Redesigning a three-helix minibinder against a bacterial nuclease-like domain

The target is a phage-Barnase-EndoU-ColicinE5/D-RelE like nuclease 3 domain-containing protein from Bacteria, and the sequence used may be one domain of a longer protein.

Target sequence: MHESVLSRNGVPIRLTDERWAHITEEHCELAGMRLEALETVSNPSRILAGGDGELLAVREISANKHLVVVYREFENDGFIITAFLTSKTKSLNGRTQLWPS

The site on the target is mixed in character. Its strands and nearby loops supply a greasy surface that includes Leu56, Val70, Phe74, Phe79, Ile81 and Phe84. Around this lie charged residues: Glu18, Arg19 and Glu26 on one helix, Asp52 and Glu54 in a loop, and Arg72, Lys88 and Arg95 elsewhere.

The binder is a 79-residue minibinder whose three helices all touch the target.

Starting binder sequence: SDEELYELMDRVGLSFDRGMRKAVRARAAAASSSSSSSSSSSLSSDEYADLMLEFLDSFPWKEMFRPIEEFLARRRAAQ

Co-folded model of the target and the binder:
């Protein structure tokens, strides 16, 4: 099974149970934050450019704690690839900001 | 089919995880090169985030996404 949310561009972005299990295995601190990851894609504070087509949705979930969700959009399909937390935004601020522009 | 699309998407995620684990090991090895001590190679959350962002720039996204793009194109053409 999977859940999905609409991206800022109206594209359904999926997160399967299997993919989320792998993400939390790599990042155990994200356990229990599945809804926050989906919310970050649908309601980010900003969207940054990735390396080559993937997107980074960023949202401050608490003081000095930012959730970054890496995802990809195609025409009518998309999916979450991974997610991570950071307390600093310095490296994020150097990336091209796609939204808000 | 949707099953094939999910398999292609899962393949991207698994390839990313594999590459990221390799990058973490390499960073940990470099970090301990000045002193041979730690057997544990844990990164702080900010060090991990910086490494992830660097890895995003080197991962072969275009090649990883191509099978999905071709699948979607084939499905569209068959309609």
């Amino acid at each position: 099974m999977h859940e999905s949310v609409l991206s800022r561009n109206g594209v359904p972005i999926r997160l399967t149970d299997e993919r989320w299990a792998h993400i939390t295995e790599e990042h155990c601190e994200l356990a229990g934050m599945r809804l926050e990851a989906l919310e970050t894609v649908s309601n980010p504070s900003r969207i940054l450019a990735g390396g080559d087509g993937e997107l980074l949705a960023v949202r401050e979930i608490s003081a000095n704690k930012h959730l970054v969700v890496v995802y990809r959009e195609f025409e009518n399909d998309g999916f979450i690839i991974t997610a991570f937390l950071t307390s600093k935004t310095k490296s994020l601020n150097g990336r091209t900001q796609l939204w808000p522009s | 089919s949707d099953e094939e699309l999910y398999e292609l998407m899962d393949r991207v995620g698994l390839s990313f995880d594999r590459g990221m684990r390799k990058a973490v090991r390499a960073r940990a090895a470099a970090a301990s090169s000045s002193s041979s001590s730690s057997s544990s190679s844990s990164l702080s959350s900010d060090e991990y985030a910086d490494l992830m962002l660097e890895f995003l720039d080197s991962f072969p996204w275009k090649e990883m996404f191509r099978p999905i793009e071709e699948f979607l194109a084939r499905r569209r053409a068959a309609q």

In the starting model, helix 1 of the binder met the target's Arg19 and Glu26 through Asp17 and Arg21. Helix 2 placed Leu53 and Leu56 on nonpolar residues, and helix 3 contributed Trp61, Phe65 and Ile68. The structures are computed, and every outcome below is a model's scoring of a predicted interface, not a laboratory measurement. Each mutant was compared with the template, the best design up to that point, and replaced it only by scoring higher.

The first mutation was L56I, in helix 2. The binder's Leu56 packed against the target's own Leu56 and Val70. The mutant scored about level with the template, which was kept. Ile56 rested on the target's Gly50 instead, while the binder's Phe65 gained contact with Glu54. Both side chains are nonpolar and similar in size, which may be why little changed.

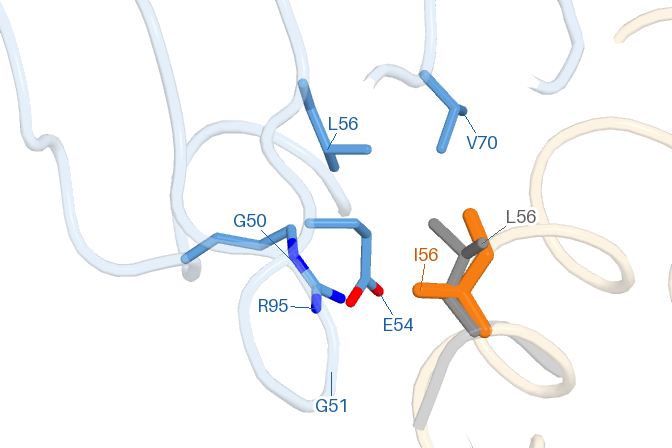
Close-up of L56I, with the old side chain in gray, the new one in orange and the target's Gly50, Gly51, Glu54, Leu56, Val70 and Arg95 in blue. Here and below, any dashes link polar atoms that lie close in one sampled model; a bond that most other predictions lack is treated as absent in the text.

Next came E69L, in helix 3. Glu69 formed a salt bridge with the target's Arg72 and also lay against Phe74. The score hardly moved, and the template stayed in place. Leu69 kept the contact with Phe74 but, being uncharged, could not keep the salt bridge. The retained nonpolar contact may have offset that loss.

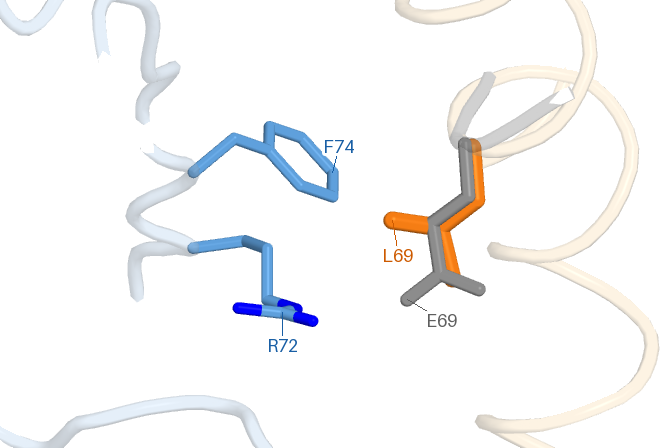
Close-up of E69L beside the target's Arg72 and Phe74.

D46L altered the start of helix 2. Asp46 hydrogen-bonded to the target's Thr86 and Ser87, and to the backbone of Ser87 and Lys88. The mutant was predicted to bind about as well as the template, which was retained. Leu46 made none of those hydrogen bonds and only packed on Lys88. The polar contacts were apparently worth little here, although the contacts do not show what made up for them.

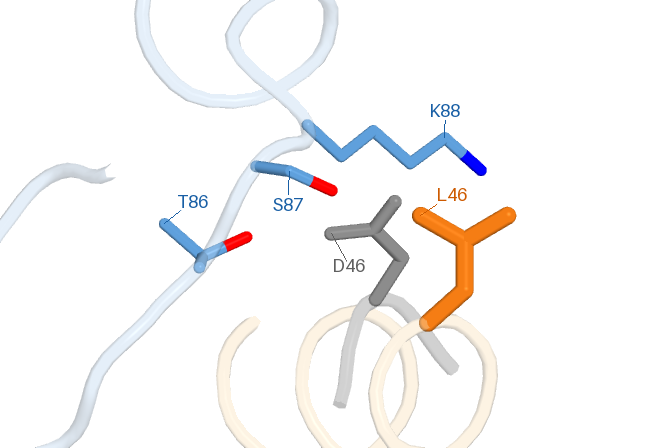
Close-up of D46L beside the target's Thr86, Ser87 and Lys88.

The Y48V mutation was also in helix 2. Tyr48 packed on the target's His27 and hydrogen-bonded to it. This mutant scored above the template and became the new template. Val48 had no lasting contact with the target, and the binder's Met52 and Leu56 each lost a contact as well. The contact list therefore does not explain the gain; it shows only that the link to His27 was not needed for a better score.

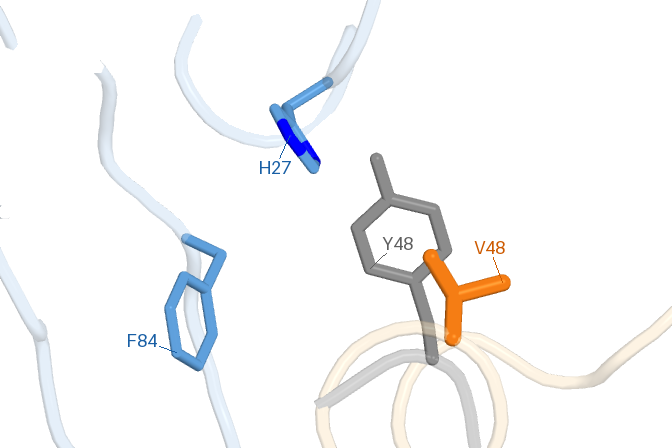
Close-up of Y48V beside the target's His27 and Phe84.

K62P, near the start of helix 3, was built on that template. Lys62 made only slight contact with the target's Asp52. The mutant and the template were nearly indistinguishable by score, so the template did not change. Pro62 packed more fully on Asp52 but could not offer a positive charge to it. With so little contact at the outset, a small effect is unsurprising.

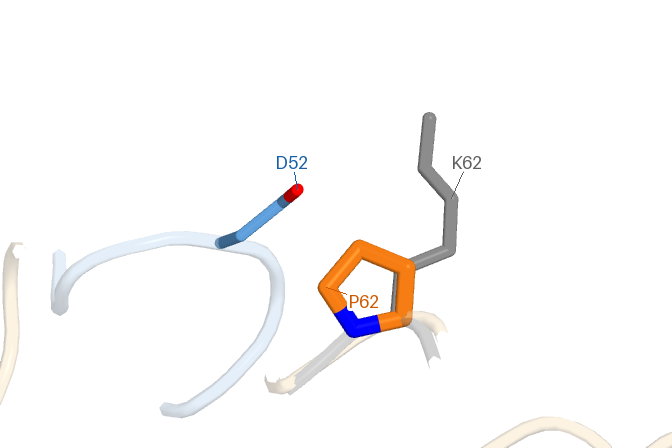
Close-up of K62P beside the target's Asp52.

L56Y returned to position 56, where the binder's leucine now packed on the target's Leu56 alone. The mutant scored far below the template and was set aside. Tyr56 actually touched more of the target, packing on Glu54, Leu56 and Val70 and hydrogen-bonding to Glu54. Contacts shifted in helix 1 too, with Tyr6 and Val12 each losing one. A bulky aromatic ring may fit poorly here, despite the added contacts.

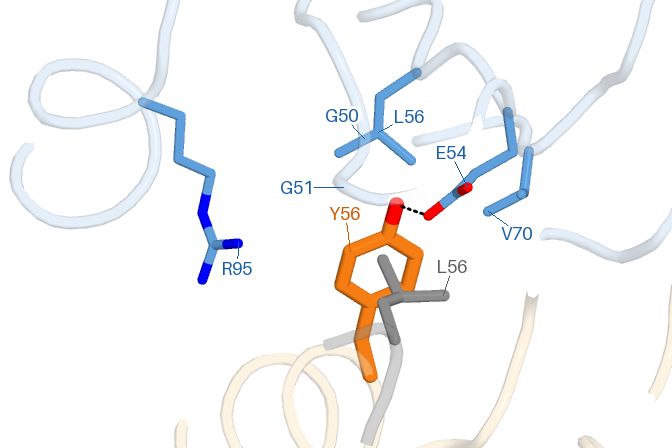
Close-up of L56Y beside the target's Gly50, Gly51, Glu54, Leu56, Val70 and Arg95.

L56K put a long, charged side chain in place of the same leucine. Its score was about equal to the template's, and the template was kept. Lys56 formed a salt bridge with the target's Glu54 and hydrogen-bonded to the backbone of Gly50, but it also brought its positive charge near Arg95. Attraction to Glu54 may have been balanced by repulsion from Arg95 and by the loss of a purely nonpolar side chain.

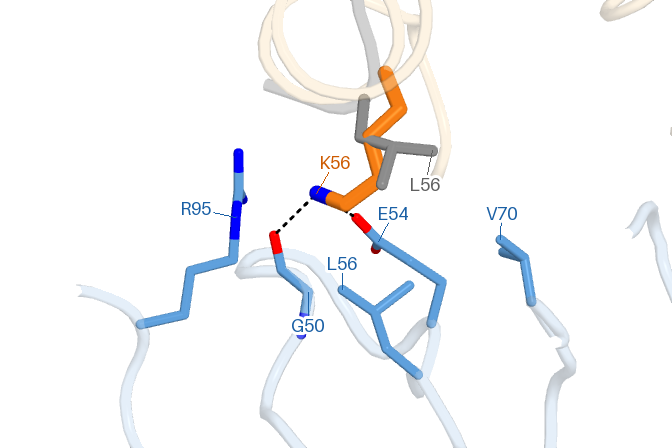
Close-up of L56K beside the target's Gly50, Glu54, Leu56, Val70 and Arg95.

L53M changed another helix 2 leucine. Leu53 packed on the target's Phe84, Ser91 and Leu92, and its backbone hydrogen-bonded to Arg95. The mutant matched the template closely, so nothing was carried forward. Met53 kept all of these contacts and added Leu56 and Arg95, while the binder's Asp50 lost its hydrogen bond to Ser91. One nonpolar side chain had replaced another, which fits the small effect.

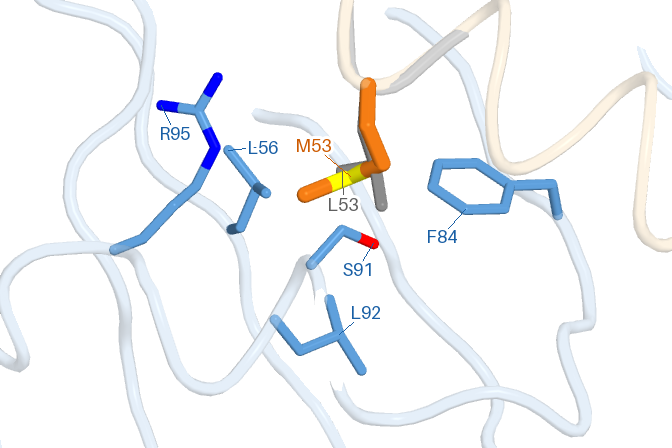
Close-up of L53M beside the target's Leu56, Phe84, Ser91, Leu92 and Arg95.

W61M changed the tryptophan at the start of helix 3. Trp61 packed on the target's Gly51, Asp52, Glu54 and Ile81, and hydrogen-bonded to Glu54. The mutant is expected to be a weaker binder than the template, which remained. Met61 still packed on Asp52, Glu54 and Ile81, and its backbone hydrogen-bonded to Asp52, but contact with Gly51 and the bond to Glu54 were gone. Methionine lacks tryptophan's broad aromatic surface, a likely part of the cost.

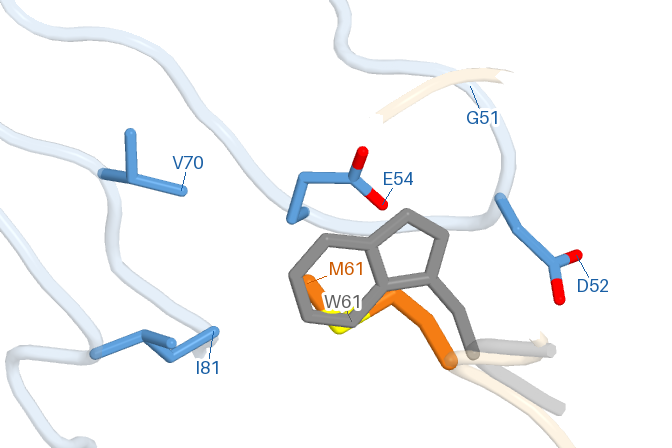
Close-up of W61M beside the target's Gly51, Asp52, Glu54, Val70 and Ile81.

L56F tested phenylalanine in place of the binder's Leu56, which packed on the target's Leu56. The mutant scored below the template and was not adopted. Phe56 packed on both Leu56 and Val70, yet elsewhere Asp50, Trp61 and Phe65 each lost a contact. As with tyrosine, the larger ring may have disturbed its surroundings.

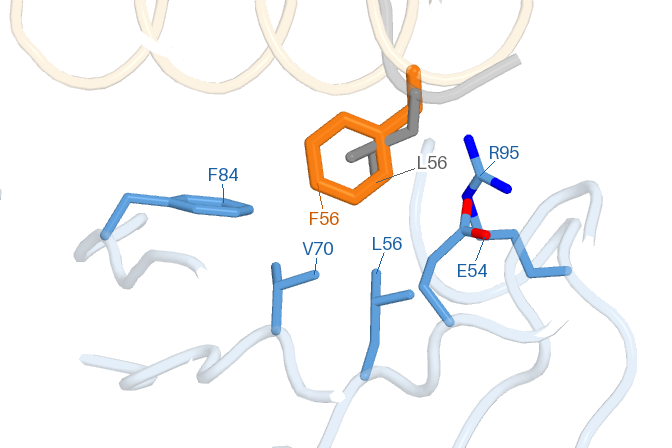
Close-up of L56F beside the target's Glu54, Leu56, Val70, Phe84 and Arg95.

I68T lay in the middle of helix 3, where Ile68 packed on the target's Phe74 and Phe79. The change in score was negligible, and the template stood. Thr68, smaller and more polar, kept Phe74 but lost Phe79. The binder's Leu5 and Tyr6 gained contact with Phe79, which may have compensated in part.

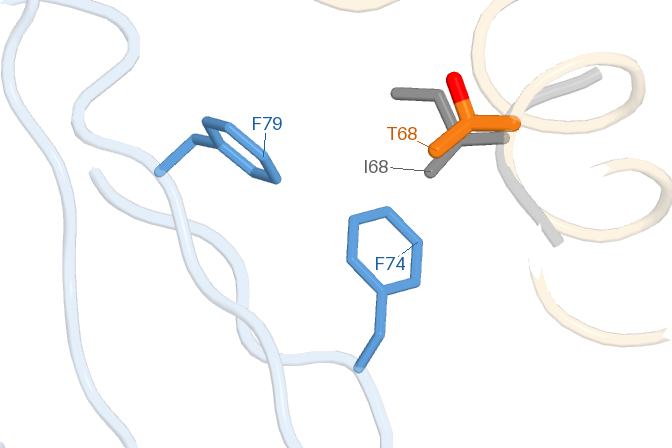
Close-up of I68T beside the target's Phe74 and Phe79.

L56P replaced the same helix 2 leucine, and its packing on the target's Leu56, with proline. This mutant was predicted to bind less well than the template and was dropped. Pro56 made only faint contact with Gly51 and Glu54, and Asp46 and Asp50 lost hydrogen bonds. Proline tends to disrupt a helix when placed within one, which may have contributed.

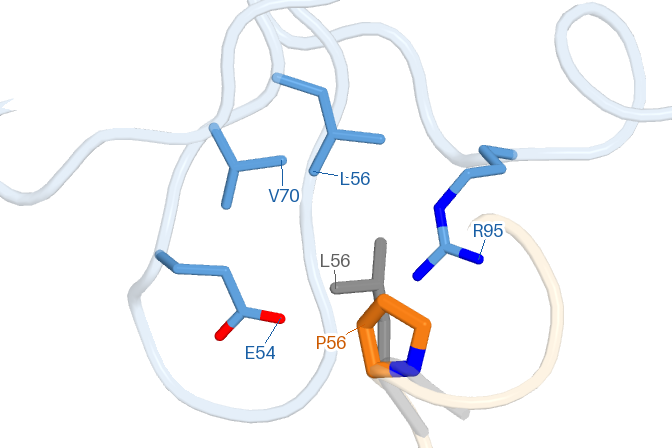
Close-up of L56P beside the target's Glu54, Leu56, Val70 and Arg95.

W61R exchanged the tryptophan, with its packing on Gly51, Asp52, Glu54 and Ile81 and its hydrogen bond to Glu54, for a charged residue. The mutant scored below the template, which was retained. Arg61 formed a salt bridge with Glu54 but no longer packed on Gly51, Asp52 or Ile81. The new charge pairing apparently did not repay the lost aromatic packing.

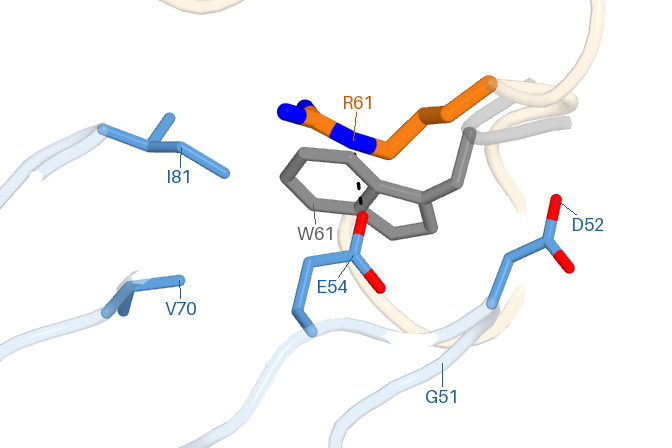
Close-up of W61R beside the target's Gly51, Asp52, Glu54, Val70 and Ile81.

L14N moved to helix 1, where Leu14 packed on the target's His22. The mutant scored much as the template did and was not carried forward. Asn14 gave up that packing and hydrogen-bonded to Arg19. A polar contact seems to have stood in for a nonpolar one.

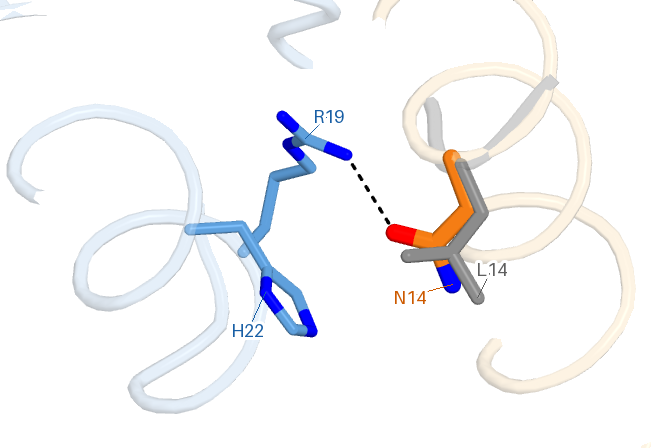
Close-up of L14N beside the target's Arg19 and His22.

D17Y, also in helix 1, replaced an aspartate that formed a salt bridge with the target's Arg19, although it sat near the like-charged Glu26. The mutant is expected to be a weaker binder, and the template was kept. Tyr17 packed on Glu26 but had no charge to pair with Arg19. The binder's Asp10 took up a salt bridge with Arg19, while Arg21 lost its own with Glu26. The disturbed charge pairing is a plausible cause.

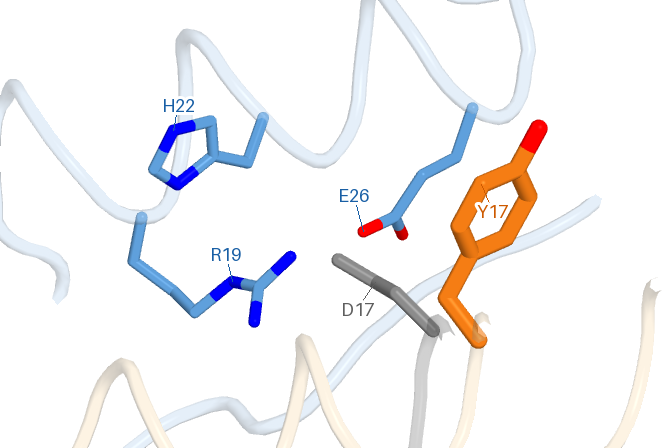
Close-up of D17Y beside the target's Arg19, His22 and Glu26.

D10E lengthened an acidic side chain in helix 1. Asp10 sat near the target's Glu18, a residue of like charge, and had no favorable contact. The mutant scored above the template and replaced it. Glu10 packed on Arg19 and formed a salt bridge with it. Its extra length probably let the same negative charge reach an opposite one.

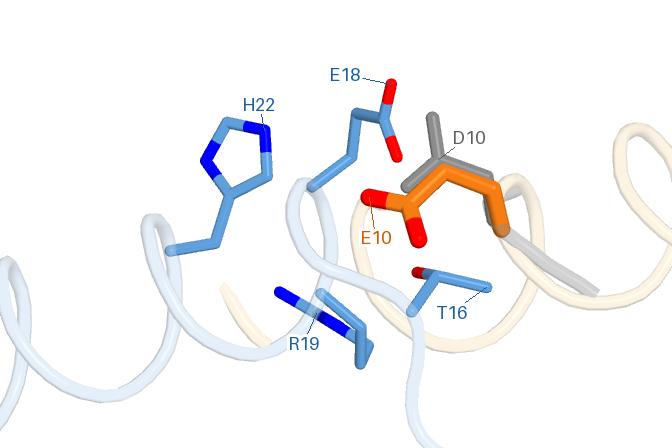
Close-up of D10E beside the target's Thr16, Glu18, Arg19 and His22.

V48Y restored the starting residue at position 48, now alongside Glu10. Val48 had no steady contact with the target. The mutant scored below the template, so valine stayed. Tyr48 again packed on His27 and hydrogen-bonded to it, while Asp17 and Phe65 each lost a contact. Tyrosine thus scored lower than valine in both backgrounds, though the contacts still do not show why.

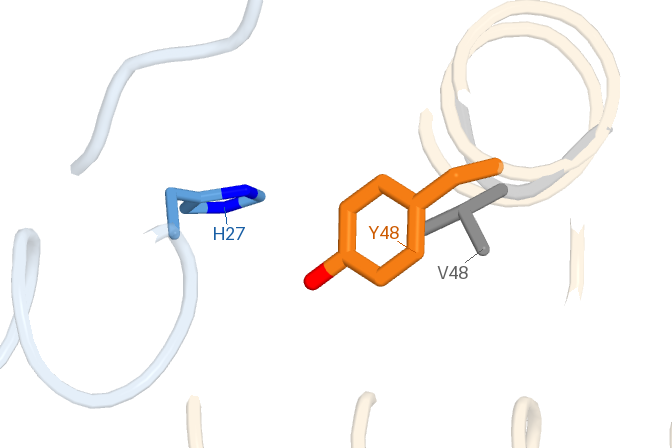
Close-up of V48Y beside the target's His27.

L14Q again replaced the helix 1 leucine that packed on His22. The mutant and the template scored about the same, and the template was unchanged. Gln14 hydrogen-bonded to the target's Glu18 and His22. As with asparagine, polar contacts seem to have made up for the lost packing.

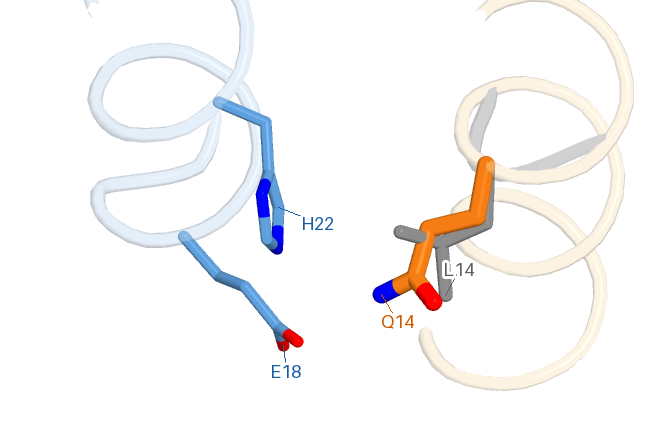
Close-up of L14Q beside the target's Glu18 and His22.

The best design overall was therefore the starting binder carrying D10E/Y48V. It scored far above the start, and its interface was predicted with confidence.

Final binder sequence: SDEELYELMERVGLSFDRGMRKAVRARAAAASSSSSSSSSSSLSSDEVADLMLEFLDSFPWKEMFRPIEEFLARRRAAQ

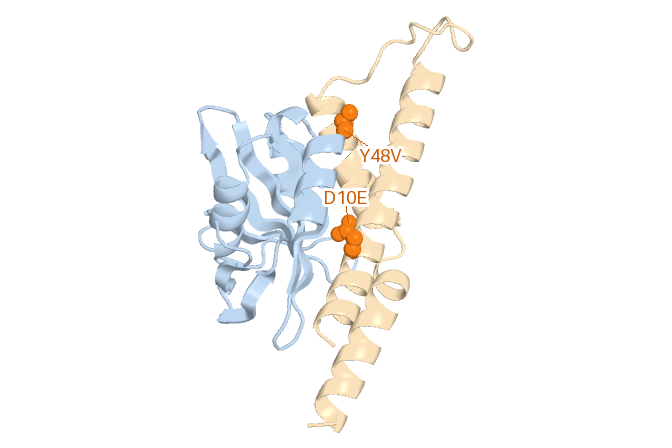
The whole final complex, with the target in pale blue, the binder in pale orange and the side chains that differ from the start shown as orange spheres.

What this target wants from a binder, as far as the predictions go, is an aromatic anchor, a compact nonpolar patch and well-placed charges. Position 61 favors tryptophan, which packs across Gly51, Asp52, Glu54 and Ile81; neither methionine nor arginine matched it. Position 56, facing the target's Leu56, favors leucine, with isoleucine and lysine about as good. Tyrosine, phenylalanine and proline are best avoided there, tyrosine most of all. Position 53 needs a nonpolar side chain against Phe84 and Leu92, as far as the one close substitution, methionine, can show.

On helix 1, the predictions favor acidic residues facing Arg19: glutamate rather than aspartate at position 10, and aspartate rather than tyrosine at position 17. Position 48 favors small, nonpolar valine over tyrosine, even though tyrosine touches His27, so an added contact is not by itself an improvement. Positions 14, 46, 62, 68 and 69 tolerated the substitutions tried, which makes them reasonable places to vary the binder for other purposes. Phe65, which packs on Phe74, Phe79 and Ile81 in the final model, was never mutated, so its importance is suggested only by its contacts.